# Fitting a minibinder to a Clostridiaceae STAS domain-containing protein

The surface covered by this 90-residue minibinder comprised a strand, a greasy loop and a neighbouring helix on the target, a STAS domain-containing protein from Clostridiaceae. All structures and binding effects here were computed rather than measured, and may be mistaken.

Target: MEKNKYPSCDVAGGGKVFLKGTKNGEKFKIIEMSAEEIKIKTSMKLELDAIVDLNISLESFLFEIDLKAIGKVVEKLESTEKYRIELIELSDKVKEEIDEIMRSTCNLD

Starting binder: DREELFEKLIEIFEEMAEKIEERQKDGEEDGEEREEIRRMLLRALWELMRIRFIVYRSEEDDNIRIRPNEDGVEELLEAAEEELEEEEEQ

Predicted complex (target, then binder):
Amino acid sequence: MEKNKYPSCDVAGGGKVFLKGTKNGEKFKIIEMSAEEIKIKTSMKLELDAIVDLNISLESFLFEIDLKAIGKVVEKLESTEKYRIELIELSDKVKEEIDEIMRSTCNLD
Amino acid sequence: DREELFEKLIEIFEEMAEKIEERQKDGEEDGEEREEIRRMLLRALWELMRIRFIVYRSEEDDNIRIRPNEDGVEELLEAAEEELEEEEEQ
Repeated sequence: MEKNKYPSCDVAGGGKVFLKGTKNGEKFKIIEMSAEEIKIKTSMKLELDAIVDLNISLESFLFEIDLKAIGKVVEKLESTEKYRIELIELSDKVKEEIDEIMRSTCNLD
Repeated sequence: DREELFEKLIEIFEEMAEKIEERQKDGEEDGEEREEIRRMLLRALWELMRIRFIVYRSEEDDNIRIRPNEDGVEELLEAAEEELEEEEEQ
């Protein structure tokens, strides 16, 4: 199993996912997240290569963290409601900031 | 306003870290329960400093917004105040 240079971790959180050009998003729950990708569970029907807007909400003991990103659906996971989405158009600076947030808020393992 | 709260929290925790270092050098002994609370507060301070640095760097970036969780901050402040004040009130 290949590991990216930004490890994924299991975080408690969720948010809304929007197909590009729509105003009404659907809620999602985070399965795993890193600075480069997010795995979500949502009832929204997503096709491979779809471009989405993601409003991601994380909560830790001391912080509430909102992340906005553009994503591309790259994989439909084992169930029809689970998707792996690549976070695109992020600069290396923003990726490093997200990685620090993930390391600071991640529930171990 | 909330940024001021974060800065005040960091100042308080830095002061507590200095006091803990001074007590260890002098060989002062607190109860183990209080020492555990201080270690948790110092760990929280280190995590606060990491996130605060990101907040200041990302202020011009609309991708990331970080705010204090008021319930968690209040619990931590109450624990810190209890630890600092208990011996002054007698």

The binder laid its strand alongside the target's and its second helix against the target's helix. Every substitution was made in the binder, on the best version so far, called the working design.

## Arg65 to Tyr

Arg65, in the binder's strand, hydrogen-bonded backbone to backbone with target Asp66. In silico, the mutant's affinity matched the starting design's, and it was not kept. Tyrosine made the same bond, which needs no particular side chain.

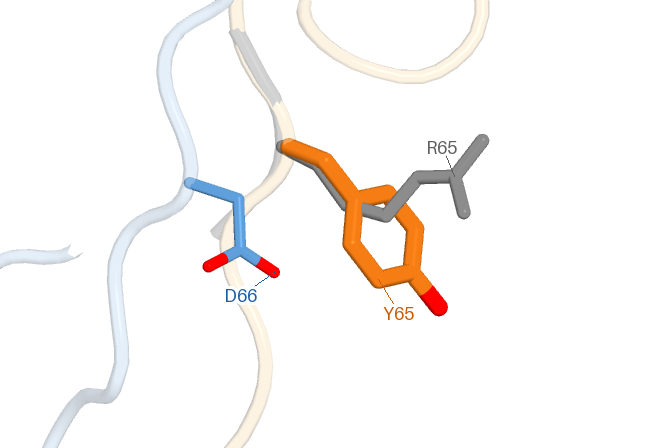
Arg65 to Tyr beside target Asp66, with the old side chain gray, the new one orange and target residues blue. Here and below, any dashes link polar atoms that lie close in one sampled model; a bond that most other predictions lack is treated as absent in the text.

## Gly72 to Ala

Gly72, in the third helix, grazed target Phe61 and Leu62. The substitution was predicted to enhance affinity and joined the working design. Alanine touched them just as lightly, so it may have helped by steadying the helix.

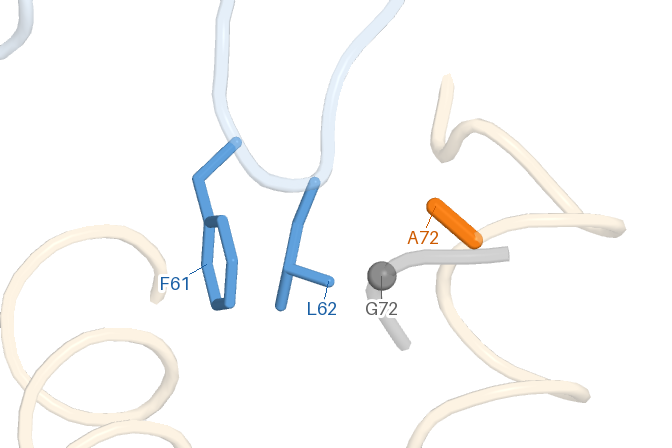
Gly72 to Ala, with target Phe61 and Leu62.

## Arg57 to Ala and Asn63 to Gln

Arg57, in the second helix, formed a salt bridge with target Glu100; loop residue Asn63 bonded to target Lys68's backbone and touched Val94. With both substitutions, predicted binding held steady, and neither was kept. Glutamine preserved the backbone bonds, while binder Arg50 took over the salt bridge, perhaps compensating.

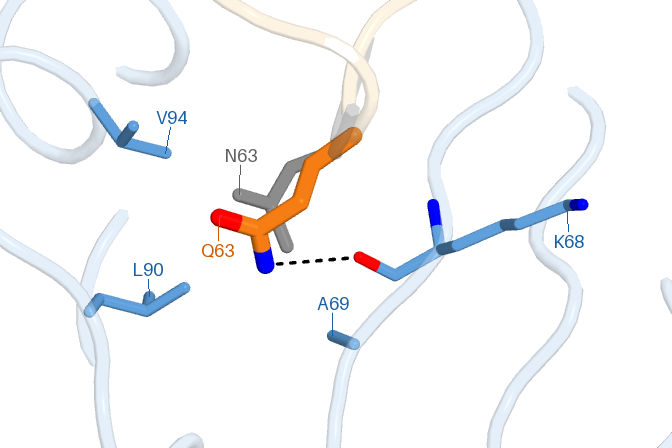
Asn63 to Gln, with target Lys68, Ala69, Leu90 and Val94.

## Glu47 to Gln and Val73 to Ile

Glu47, in the second helix, hydrogen-bonded to target Ser60 and the loop backbone and lay against Phe61 and Phe63; Val73 brushed target Leu62. Per the model, the pair probably enhanced recognition, and both were carried forward. Glutamine offered similar bonding without a charge beside greasy rings, and isoleucine settled against Leu62. Either could explain the gain.

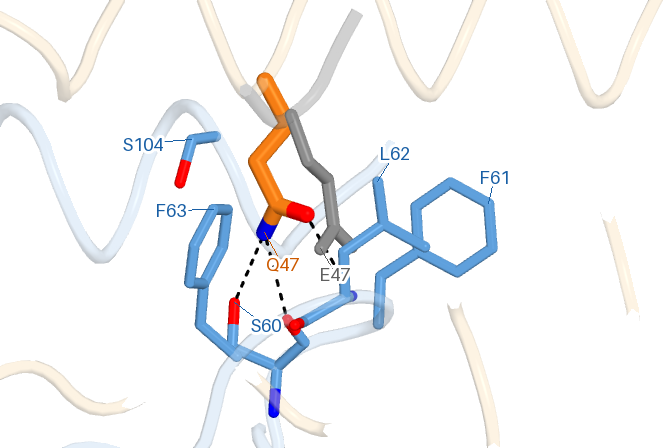
Glu47 to Gln, with target Ser60, Phe61, Leu62, Phe63 and Ser104.

## Ala44 to Gly and Leu76 to Phe

Ala44, in the second helix, rested on target Phe61 and Leu62; Leu76, in the third, skimmed Phe61. Computed affinity fell sharply, and the mutant was dropped. Phe76 reached Leu62, but glycine lost its hold on the target and may have loosened the helix.

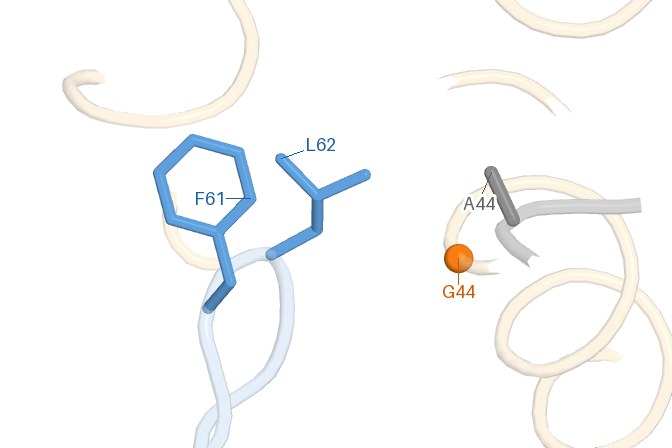
Ala44 to Gly, with target Phe61 and Leu62.

## Ile51 to Phe and Arg65 to Val

Ile51, in the second helix, leaned on target Phe63; Arg65 paired with target Asp66's backbone. The mutant was predicted to bind more tightly and became the working design. Phe51 spanned target Phe63, Ile65, Ile101 and Ser104, plausibly filling a hydrophobic hollow. Valine kept the backbone bond and suits strands, so it may also have contributed.

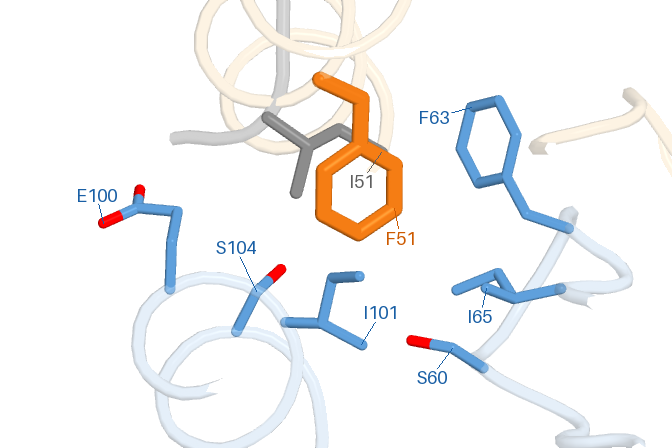
Ile51 to Phe, with target Ser60, Phe63, Ile65, Glu100, Ile101 and Ser104.

## Pro68 to Tyr

Pro68, in the binder's strand, sat against target Phe63. With tyrosine there, predicted binding declined steeply, so proline stayed. Tyr68 still met Phe63, but binder Phe6 lost that contact, and Met40 and Arg43 left target Phe61. Proline's compact, rigid ring may have organized this region.

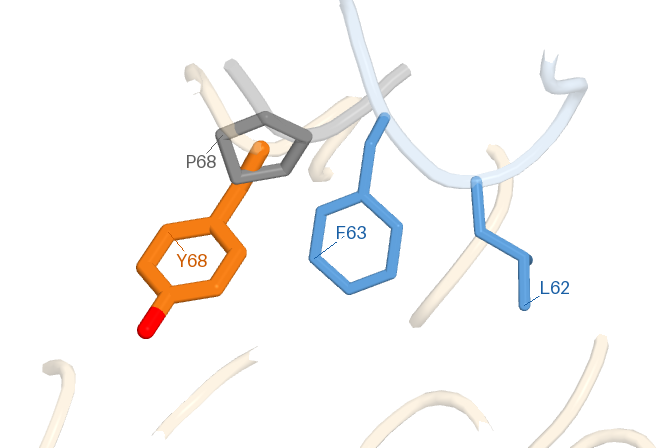
Pro68 to Tyr, with target Leu62 and Phe63.

## Leu76 to Phe

Leu76 now made only glancing contact with target Leu62. Per the model, this substitution alone probably impaired recognition, and it was discarded. Phe76 met target Phe61, while binder Gln47 lost that ring and its bonds to target Ser60 and Ser104, suggesting that the bulk disturbed the loop's fit.

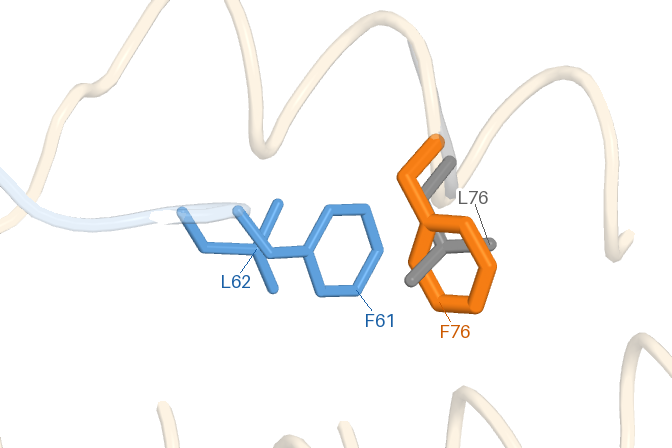
Leu76 to Phe, with target Phe61 and Leu62.

## Met40 to Glu and Ile64 to Glu

Met40, in the second helix, covered target Phe61; Ile64, in the strand, touched target Leu67. In silico, affinity dropped far below the working design's, and neither was kept. Glu40 scarcely reached Phe61, and Glu64 sat near the like charge of target Glu97. Both put acids against greasy partners, a likely cost.

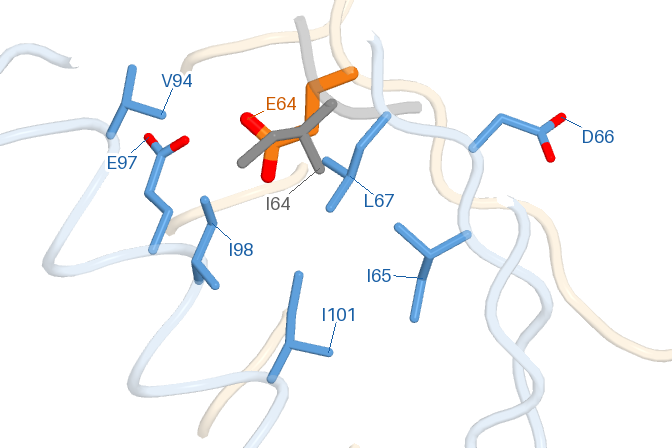
Ile64 to Glu, with target Ile65, Asp66, Leu67, Val94, Glu97, Ile98 and Ile101.

## Phe6 to Tyr and Arg67 to Gln

Phe6, in the first helix, contacted target Phe63; strand residue Arg67 formed salt bridges with target Glu64 and Asp66. The pair was predicted to lower affinity and was set aside. Tyrosine kept its contact and glutamine its backbone bond to Glu64, but the salt bridges vanished. That seemed the likelier cost, though neither substitution was tested alone.

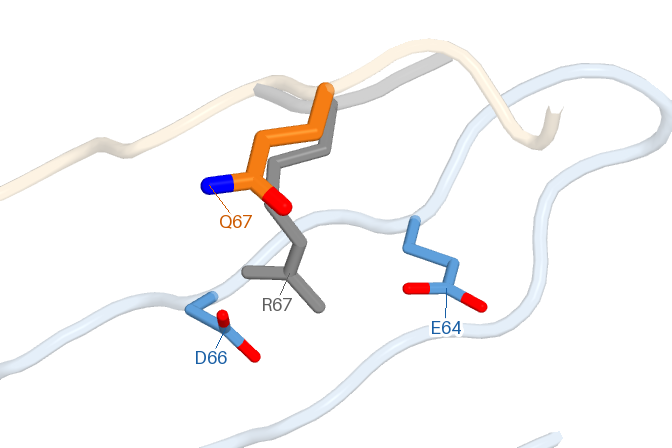
Arg67 to Gln, with target Glu64 and Asp66.

## Asp62 to Asn and Pro68 to Gln

Loop residue Asp62 formed a salt bridge with target Lys68, and Pro68 lay on target Phe63. With both replaced, modelled binding weakened greatly, and the mutant was dropped. Asparagine lost the charge pairing, while glutamine still touched Phe63. As with tyrosine earlier, losing proline's rigidity may have mattered.

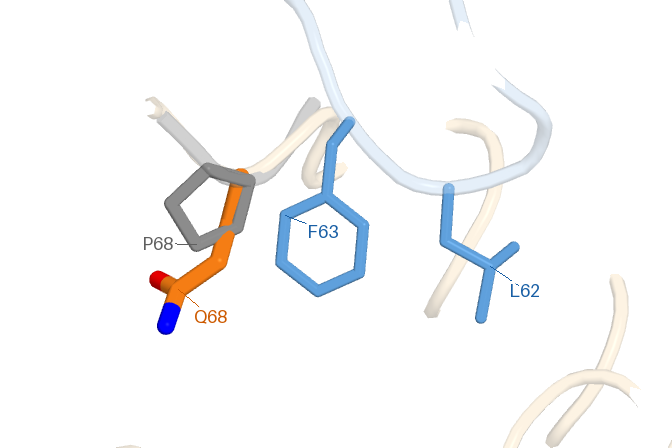
Pro68 to Gln, with target Leu62 and Phe63.

## Phe13 to Tyr and Ile66 to Val

Phe13, in the first helix, brushed target Leu62; Ile66, in the strand, nestled against target Phe63 and Ile65. Per the model, recognition probably suffered badly, and neither was retained. Tyrosine lost Leu62, valine kept both partners, and other binder contacts with Phe61 and Phe63 shifted. Those changes did not clearly explain so large a decline.

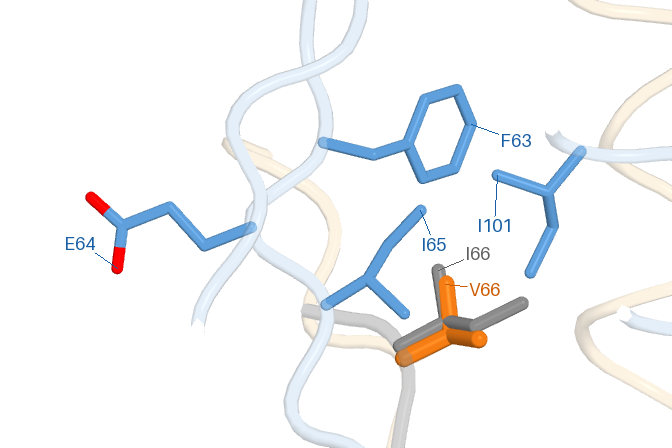
Ile66 to Val, with target Phe63, Glu64, Ile65 and Ile101.

## Arg43 to Asn and Ala72 to Met

Arg43, in the second helix, lay on target Phe61 and bonded to Thr105's backbone; Ala72 grazed target Leu62. Computed affinity declined, so the working design stood. Methionine pressed against Phe61 and Leu62, but the shorter asparagine lost the hydrogen bond. That loss, or crowding by methionine, could have been responsible.

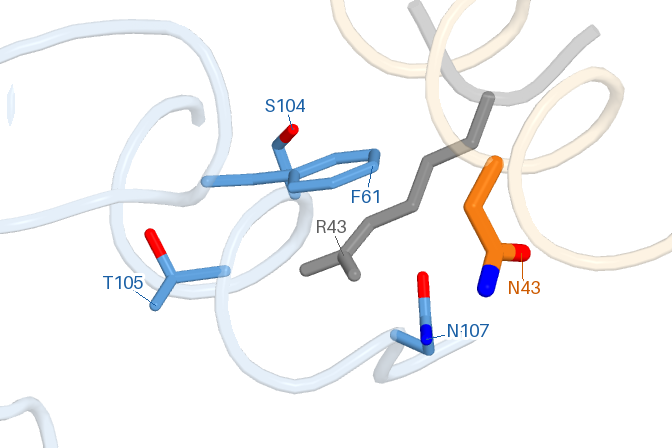
Arg43 to Asn, with target Phe61, Ser104, Thr105 and Asn107.

## Arg43 to His and Ser58 to His

Arg43 again bridged target Phe61 and Thr105, while Ser58, further along the helix, had no stable partner. The mutant was predicted to gain affinity and became the working design. His43 kept Phe61 and bonded to target Ser104's backbone, and His58 bonded to target Glu97. Either may have helped anchor helix against helix.

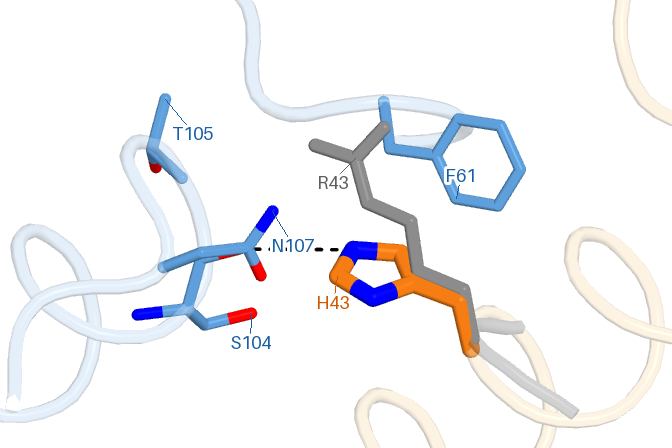
Arg43 to His, with target Phe61, Ser104, Thr105 and Asn107.

## Leu48 to Phe

Leu48, in the second helix, abutted target Phe63. With phenylalanine there, predicted binding fell heavily, and leucine stayed. The ring still touched Phe63, but binder Phe6, Phe13 and His43 lost their contacts with target Phe63, Leu62 and Phe61, respectively, suggesting overcrowding.

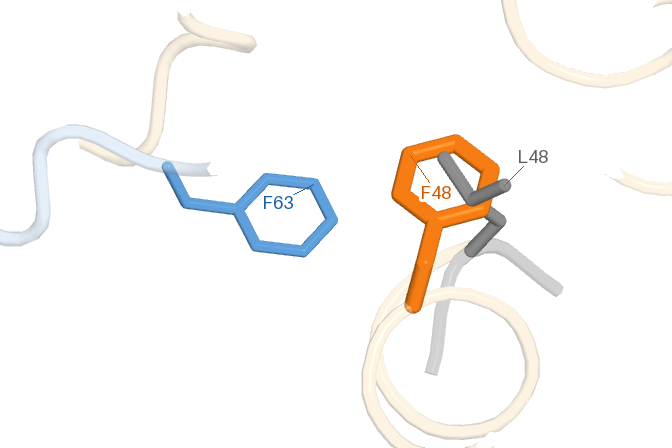
Leu48 to Phe, with target Phe63.

## Phe51 to Ile and Arg57 to Glu

Phe51 touched target Phe63, Ile65, Ile101 and Ser104; Arg57 now lay against target Lys93 and formed a salt bridge with Glu97. Per the model, the pair probably impaired recognition severely, and it was rejected. Isoleucine gave up Ile65 and Ser104, and glutamate faced Glu97 with a like charge. Lost packing and repulsion may both have contributed.

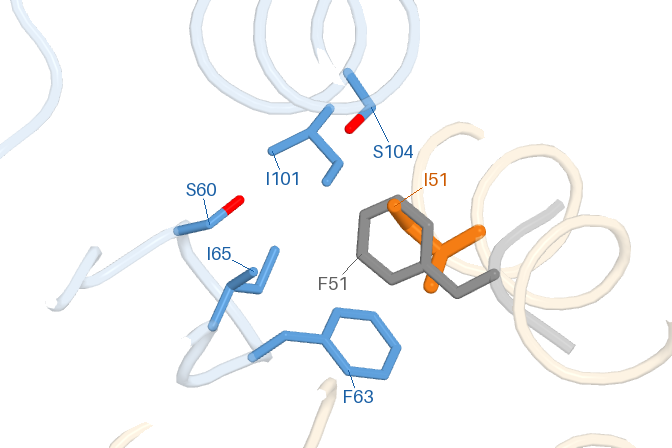
Phe51 to Ile, with target Ser60, Phe63, Ile65, Ile101 and Ser104.

## What this target wants from a binder

The best design combined Gly72 to Ala, Glu47 to Gln, Val73 to Ile, Ile51 to Phe, Arg65 to Val, Arg43 to His and Ser58 to His. Its predicted binding far surpassed the starting design's, with a confidently modelled interface.

Final binder: DREELFEKLIEIFEEMAEKIEERQKDGEEDGEEREEIRRMLLHALWQLMRFRFIVYRHEEDDNIVIRPNEDAIEELLEAAEEELEEEEEQ

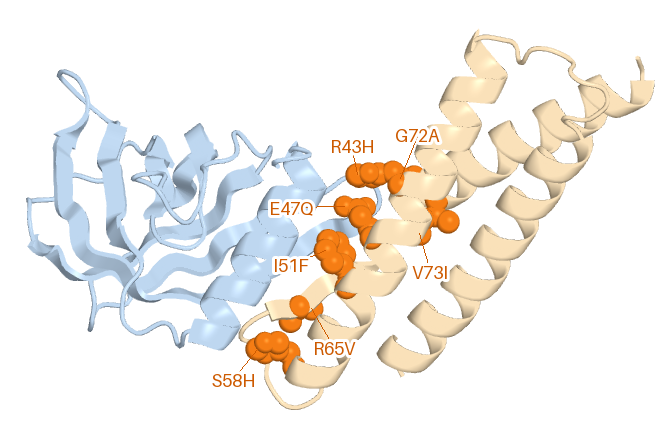
The final complex, with the target pale blue, the binder pale orange and side chains that differ from the start as orange spheres.

The predictions favored a close hydrophobic fit around target Phe61, Leu62 and Phe63, supplied by binder Phe6, Phe13, Met40, Ala44, Leu48, Ile66 and Ile73. They also favored alanine at binder position 72, proline at 68, and an aromatic ring at 51 reaching target Ile65 and Ile101.

Binder position 65 paired through its backbone and tolerated varied side chains. Around it, the favored designs matched charges: binder Arg67 with target Glu64 and Asp66, Asp62 with Lys68, Arg50 with Glu100, and Arg57 with Glu97. Binder His43, Gln47 and His58 added hydrogen bonds. Many of these preferences came from paired substitutions and remained tentative.

The predictions argued against extra bulk at binder positions 48 and 76, against replacing Pro68, and, less certainly, against glycine at 44 or acids facing target Phe61 and Glu97.